Client: The site on this target, a PBP domain-containing protein from Algoriphagus, features a phenylalanine on a helix, surrounded by hydrophobic side chains from a 65-residue minibinder.

The target sequence is: MKTWYLIVLGLLAAHLSYAQKSDIGELDFIINVNGVTELPQSEILKTFKNGRSLWDSNQKVIIVLPAKNSSLASDVANNLYNTSVSGMQKFWLALVFQGRSSPPVFLQSAKDIVEYVENNPGAIAAIPAGSIEIPSNLKLSIK

The starting binder is: MSAAAFAAYLRENPSNWRGRVPELESFLEILKALLDDDDDDDDDDDDDAEMSELIDVALEIIRSA

Folding the sequences together gives this model.
Amino acid sequence: MKTWYLIVLGLLAAHLSYAQKSDIGELDFIINVNGVTELPQSEILKTFKNGRSLWDSNQKVIIVLPAKNSSLASDVANNLYNTSVSGMQKFWLALVFQGRSSPPVFLQSAKDIVEYVENNPGAIAAIPAGSIEIPSNLKLSIK
Amino acid sequence: MSAAAFAAYLRENPSNWRGRVPELESFLEILKALLDDDDDDDDDDDDDAEMSELIDVALEIIRSA
């Protein structure tokens, strides 16, 4: 029994360590927040993973992500959430019903995502790097 | 997280969703539509069934409050 417990604890610790490791250099971020053109990696991660509701300006945060049936979804789930697309959806289901965030917007294509962010102040989106040319006024730099 | 555990959590914590039922119902319906639209991948049938069950229990609870 003690040996089994150590194996289970080791697996949990490995998953927690892996879940904290994100490779956001493989992603492009699109943002429409006045005065925000770059953010540290830690702020980007906090925004997408910790239930941020307001920018520092008190503008509402709108999270935009690829829909499950999008060809973009797997790379975003893997590189941002360290999980499958289904796991990313379960993450957001839990976070929203914990009262920590509003629901994200799920969109099919990179074009739809860019257009949504352009038309919706407070929005931030993640897509795989190089999916589309992002207008320079909407591209978020990772500092 | 099982559907039974999720249902128990929602019933025990109504302040987390009670003021937002139209928004959350809309969210759940979107997630369900996305599951129904994704039927060409055999490896995630169990994950889709689990997700569908989570969605259905949440809908039942928030609609009946």

Consultant: That is target F97, beside L93 and V96. Binder helix 2 runs from this patch past target P103 and F106 toward K68, while helix 3 faces target K90. Every structure and binding effect here is inferred by computation rather than observed. Each design is compared with the parent sequence, the best one so far.

Client: Quick sanity check on binder change F27V: gain, loss, or wash?

Consultant: A large predicted loss. Binder F27, in helix 2, lies against target L93, V96, P103 and P104. Valine probably cannot span that surface, though the variant has no reliable pose from which to read contacts.

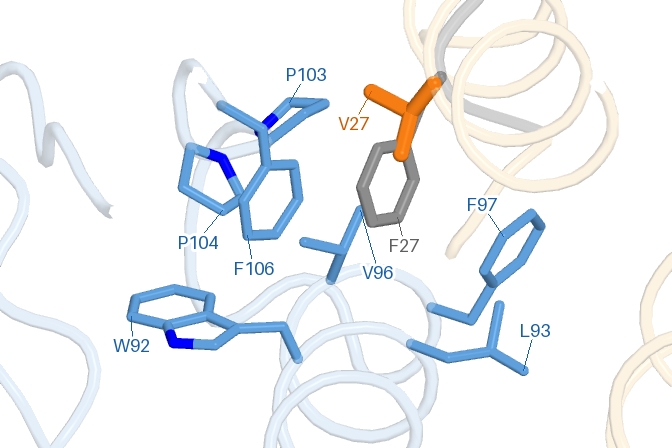
F27V laid onto the parent's pose near target L93, V96, P103 and P104, with the old side chain gray, the new one orange and target residues blue. Throughout, dashed lines are the polar contacts of just the one model drawn; the discussion ignores those that don't recur across predictions.

Client: True or false: L34Q would boost the binder's affinity.

Consultant: True, predicted affinity goes up. Glutamine keeps leucine's contacts from helix 2 to target A67 and F106, leans on K68, and hydrogen bonds to the K68 backbone and Q89. Its amide seems to suit this polar rim. Binder F27 also gains target W92, and this design becomes the parent sequence.

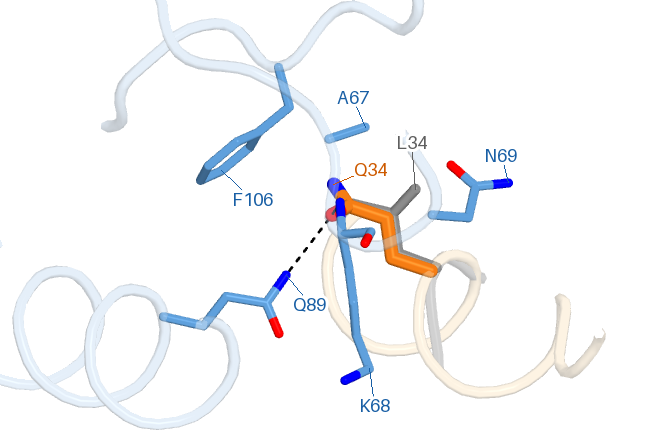
L34Q with target A67, K68, Q89 and F106.

Client: Is binding diminished in the L31Q variant?

Consultant: Yes, it is predicted to be. Binder L31, a turn earlier, rests on target Q89 and F106. Glutamine trades that packing for a hydrogen bond to Q89, while binder Q34 loses both its own bond to Q89 and its F106 contact. The glutamines may be competing for one partner.

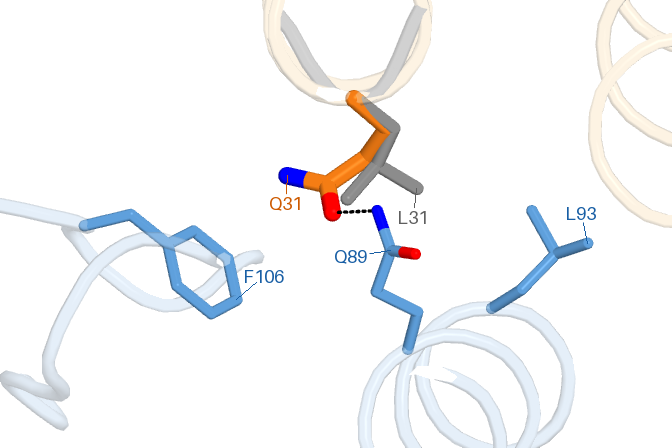
L31Q with target Q89, L93 and F106.

Client: Is L10M/Q34L/D37I/L54A an upgrade?

Consultant: No, a predicted downgrade. Binder M10 still meets target F97, and I37 settles against target N69. However, L34 gives up glutamine's hydrogen bonds, and the short A54 hardly reaches target L93. Undoing L34Q probably contributes, but the shares cannot be separated.

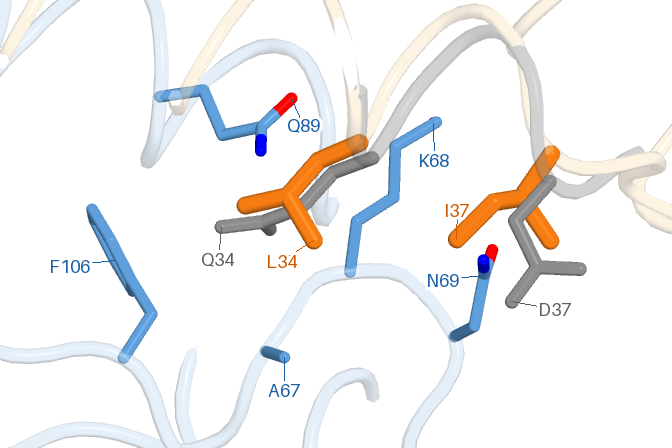
Q34L and D37I with target A67, K68, N69, Q89 and F106.

Client: Where does R20A/L35F/D37A/L54V land relative to the parent sequence?

Consultant: Far below it in the predictions. Binder R20 reaches from a loop to the backbone of target V96 and S101, making hydrogen bonds that alanine cannot. Binder V54 only grazes target L93, and A37 has no lasting contact. Binder F35 adds target S86 and Q89 to the existing K68 contact, which apparently does not compensate.

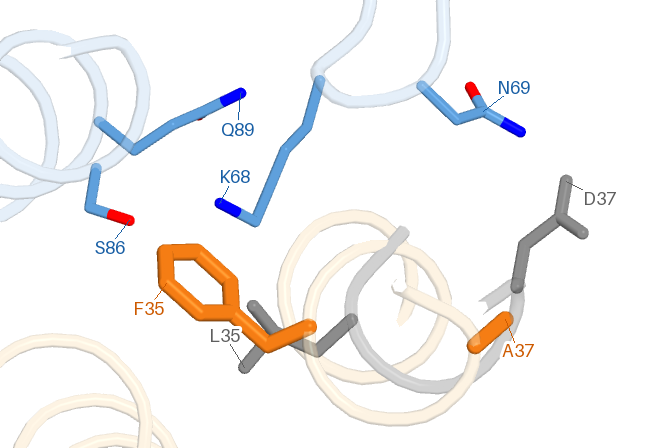
L35F and D37A with target K68, N69, S86 and Q89.

Client: Quick check on E23Q: gain, loss, or wash?

Consultant: A predicted wash, so E23 stays. Either side chain lies on target P103 from helix 2, suggesting that shape matters more here than charge.

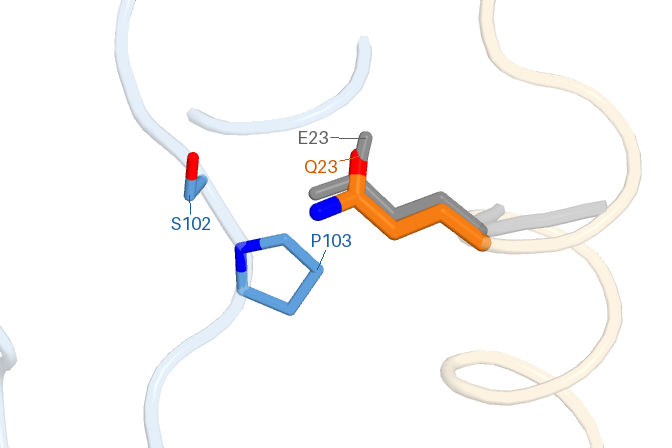
E23Q with target S102 and P103.

Client: True or false: F27L would boost affinity.

Consultant: False; predicted affinity drops sharply. Leucine keeps target V96 and P103 but loses W92, L93 and P104, and binder Q34 slips off target F106. Together with the valine result, this suggests that hydrophobicity alone is insufficient and the site needs the breadth of an aromatic ring.

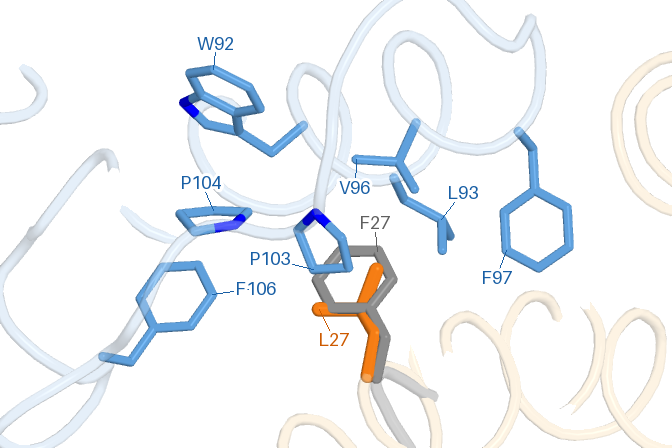
F27L with target W92, L93, V96, P103 and P104.

Client: Is binding diminished with E23Y?

Consultant: Yes, modelled binding is diminished. Tyrosine still touches target P103, but binder R20 loses its hydrogen bond to the target S101 backbone. Since neutral glutamine is tolerated, the ring's bulk is a likelier cause than the missing charge.

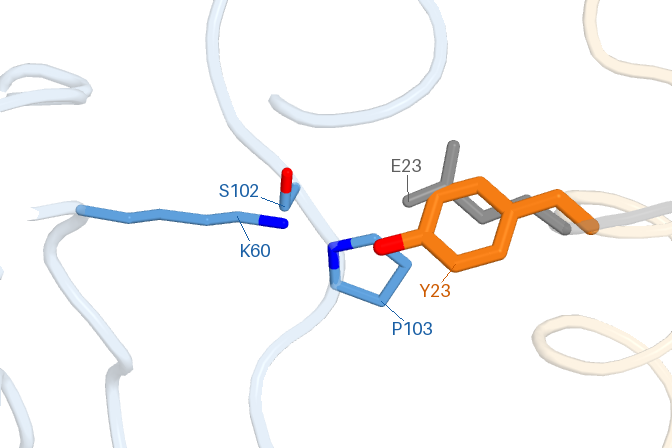
E23Y with target K60, S102 and P103.

Client: Is Y9F an upgrade?

Consultant: More of a predicted sidegrade, so the parent sequence stands. Both rings reach target Q98 from helix 1, so the hydroxyl looks dispensable. A new hydrogen bond from binder N16 to the target F97 backbone brings no clear benefit.

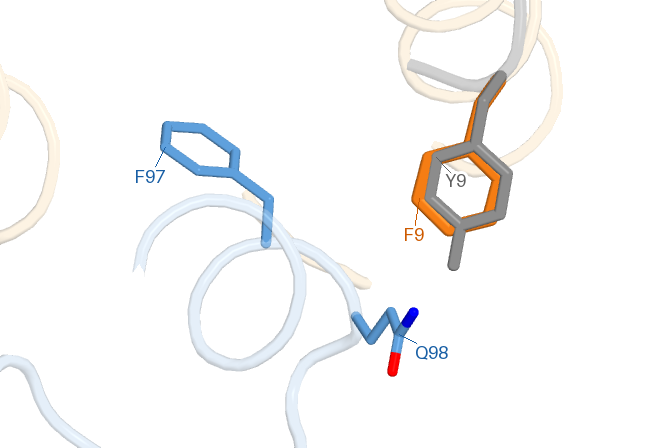
Y9F with target F97 and Q98.

Client: Where does D47N land?

Consultant: On par with the parent sequence, as computed, and it is not kept. Binder D47, in helix 3, touches target S86 and forms a salt bridge with K90. Asparagine offers a hydrogen bond to K90 instead, which seems an adequate substitute.

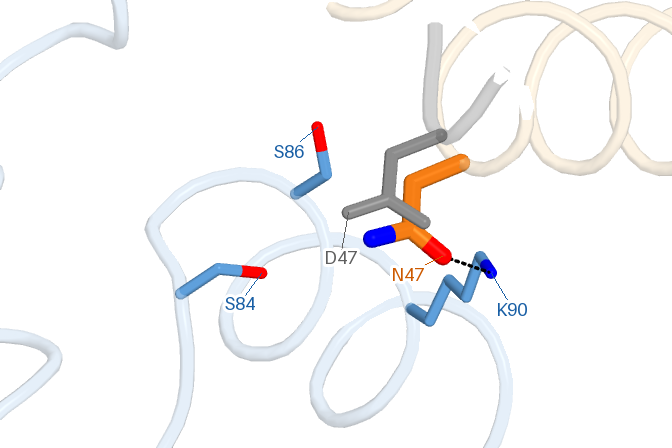
D47N with target S84, S86 and K90.

Client: Gain, loss, or wash for N16W?

Consultant: A predicted loss. This binder loop residue touches target Q98, and tryptophan adds F97, but binder R20 loses its bond to the target S101 backbone. The large ring may disturb the loop, costing more than the extra packing returns.

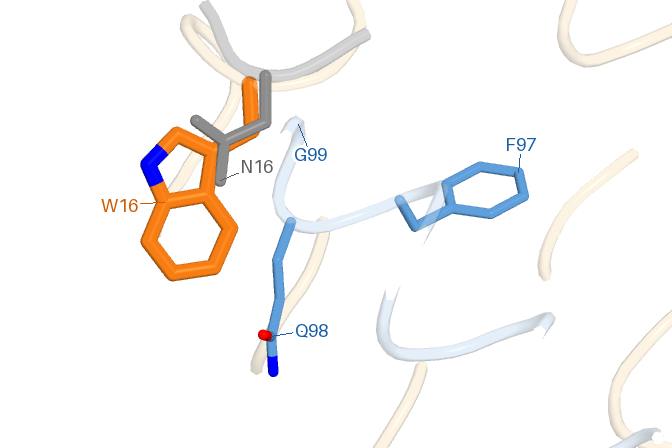
N16W with target F97, Q98 and G99.

Client: True or false: E50W/I62N would boost affinity.

Consultant: False; expected affinity falls a long way. In helix 3, W50 spreads over target K90, L93 and A94 but forfeits glutamate's salt bridge to K90, and N62 loses a faint touch on target F97. Contacts shift elsewhere too, with binder F6 leaving target L93 for A94 and R20 losing its bond to the target V96 backbone. Either change could be responsible.

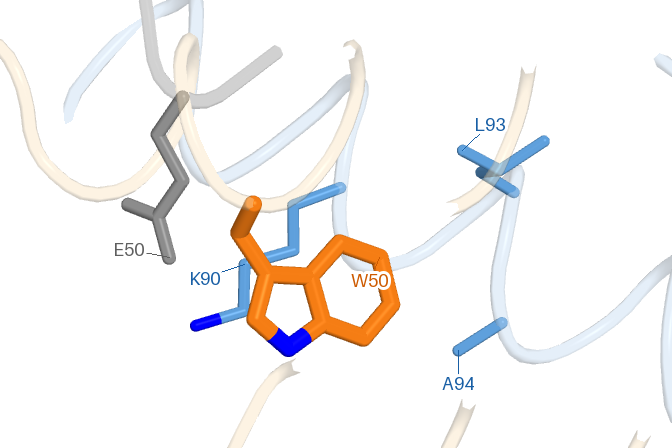
E50W with target K90, L93 and A94.

Client: Is binding diminished in D38A/M51L?

Consultant: No; predicted binding is enhanced, and both changes join L34Q in the parent sequence. Binder D38, in a loop, has no stable partner, whereas alanine nestles against target K68. In helix 3, L51 keeps target Q89 and K90 and exchanges L93 for S86. Binder L28 now reaches target L93, and D47 adds a hydrogen bond to target S84. The helices may sit more snugly, though neither change can take the credit alone.

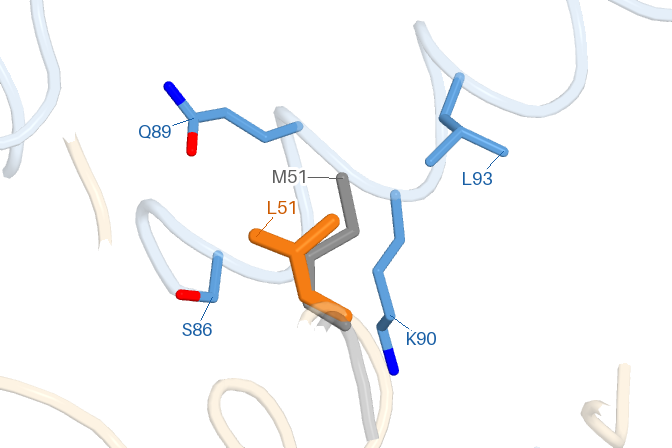
M51L with target S86, Q89, K90 and L93, the old binder laid onto the new pose.

Client: Is D47T/I62F an upgrade?

Consultant: No, a computed downgrade. Binder F62 gains packing against target F97, but T47 keeps only target S86, losing the S84 hydrogen bond and K90 salt bridge. Binder L28 and L51 also lose their new contacts. Unlike asparagine, threonine makes no bond to K90, which may matter, although I62F could share the blame.

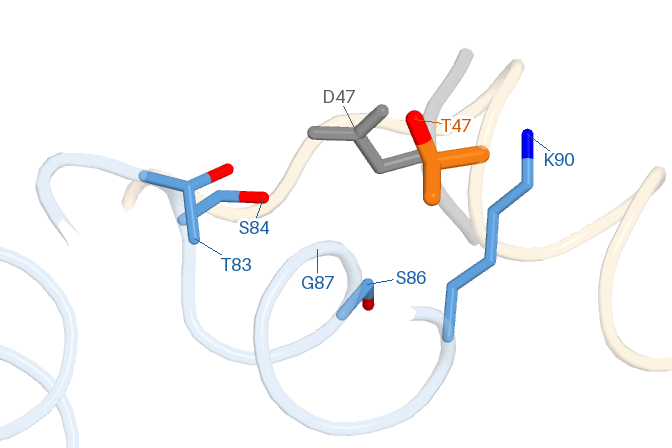
D47T with target S84, S86 and K90.

Client: Where does I30P/Q34V/D44A/I55R land?

Consultant: Far below the parent sequence, by prediction. Binder V34 touches target K68 and N69 but lacks glutamine's hydrogen bonds. Proline at 30 may distort helix 2, consistent with binder L31 leaving target L93 and F106. Binder A44 loses a marginal contact with target S84, and R55, like isoleucine, merely brushes target L93. The helix 2 changes are plausible causes, but neither is isolated.

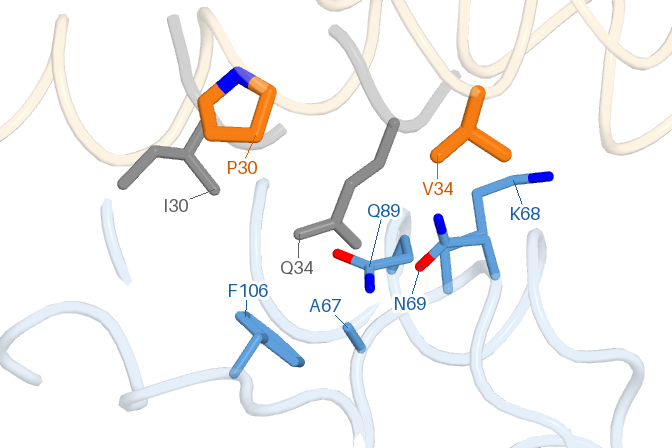
Q34V and I30P with target A67, K68, N69, Q89 and F106.

Client: Quick sanity check on Y9F/N16K/D37E/D48M: gain, loss, or wash?

Consultant: A predicted gain, and all the changes are kept, though their own contacts do not explain it. Binder F9 still meets target Q98, K16 only skims F97 and Q98, and E37 has no regular partner. Binder M48 gives up a salt bridge to target K68 and a hydrogen bond to S86.

The benefit may be indirect, since binder loop residue D43 now engages target S84, V85 and the S86 backbone. Binder R20 loses its bond to target S101 here too, so that loss alone need not sink a design.

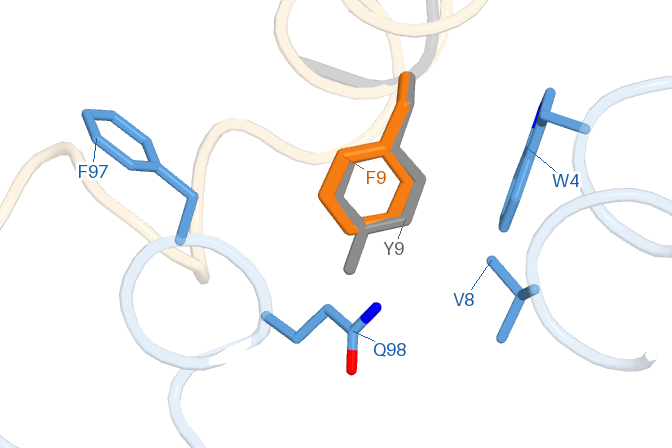
Y9F with target W4, V8, F97 and Q98, the old binder laid onto the new pose.

Client: Which design comes out best overall?

Consultant: That one, carrying Y9F/N16K/L34Q/D37E/D38A/D48M/M51L. It is predicted to be far better than the start, and its interface is modelled with confidence.

Its sequence is: MSAAAFAAFLRENPSKWRGRVPELESFLEILKAQLDEADDDDDDDDDMAELSELIDVALEIIRSA

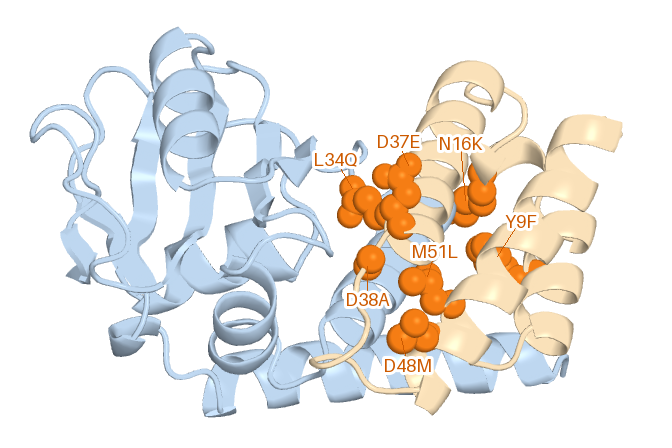
The whole final complex, with the target pale blue, the binder pale orange and side chains that differ from the start as orange spheres.

Client: So what does this target want from a binder?

Consultant: The predictions favor a hydrophobic center with polar edges. The clearest preference is for phenylalanine at binder position 27, spanning target W92, L93, V96, P103 and P104, with leucine beside it at 31. Binder F6, L10, L24, L28 and A58 surround target F97, and L54 covers target L93, though none is tested alone.

At the edges, they favor glutamine at binder position 34 for target Q89 and the K68 backbone. With less direct support, they favor binder R20 for the target V96 backbone, A38 paired with L51, D43 for target K68 and S84 to S86, and acidic or hydrogen-bonding partners for target K90 at binder positions 47 and 50.

In the binder, they argue against smaller aliphatic residues at 27, glutamine at 31, bulky rings at 16 and 23, and probably proline within helix 2. Designs that add hydrophobic contact while giving up established polar bonds often fare worse.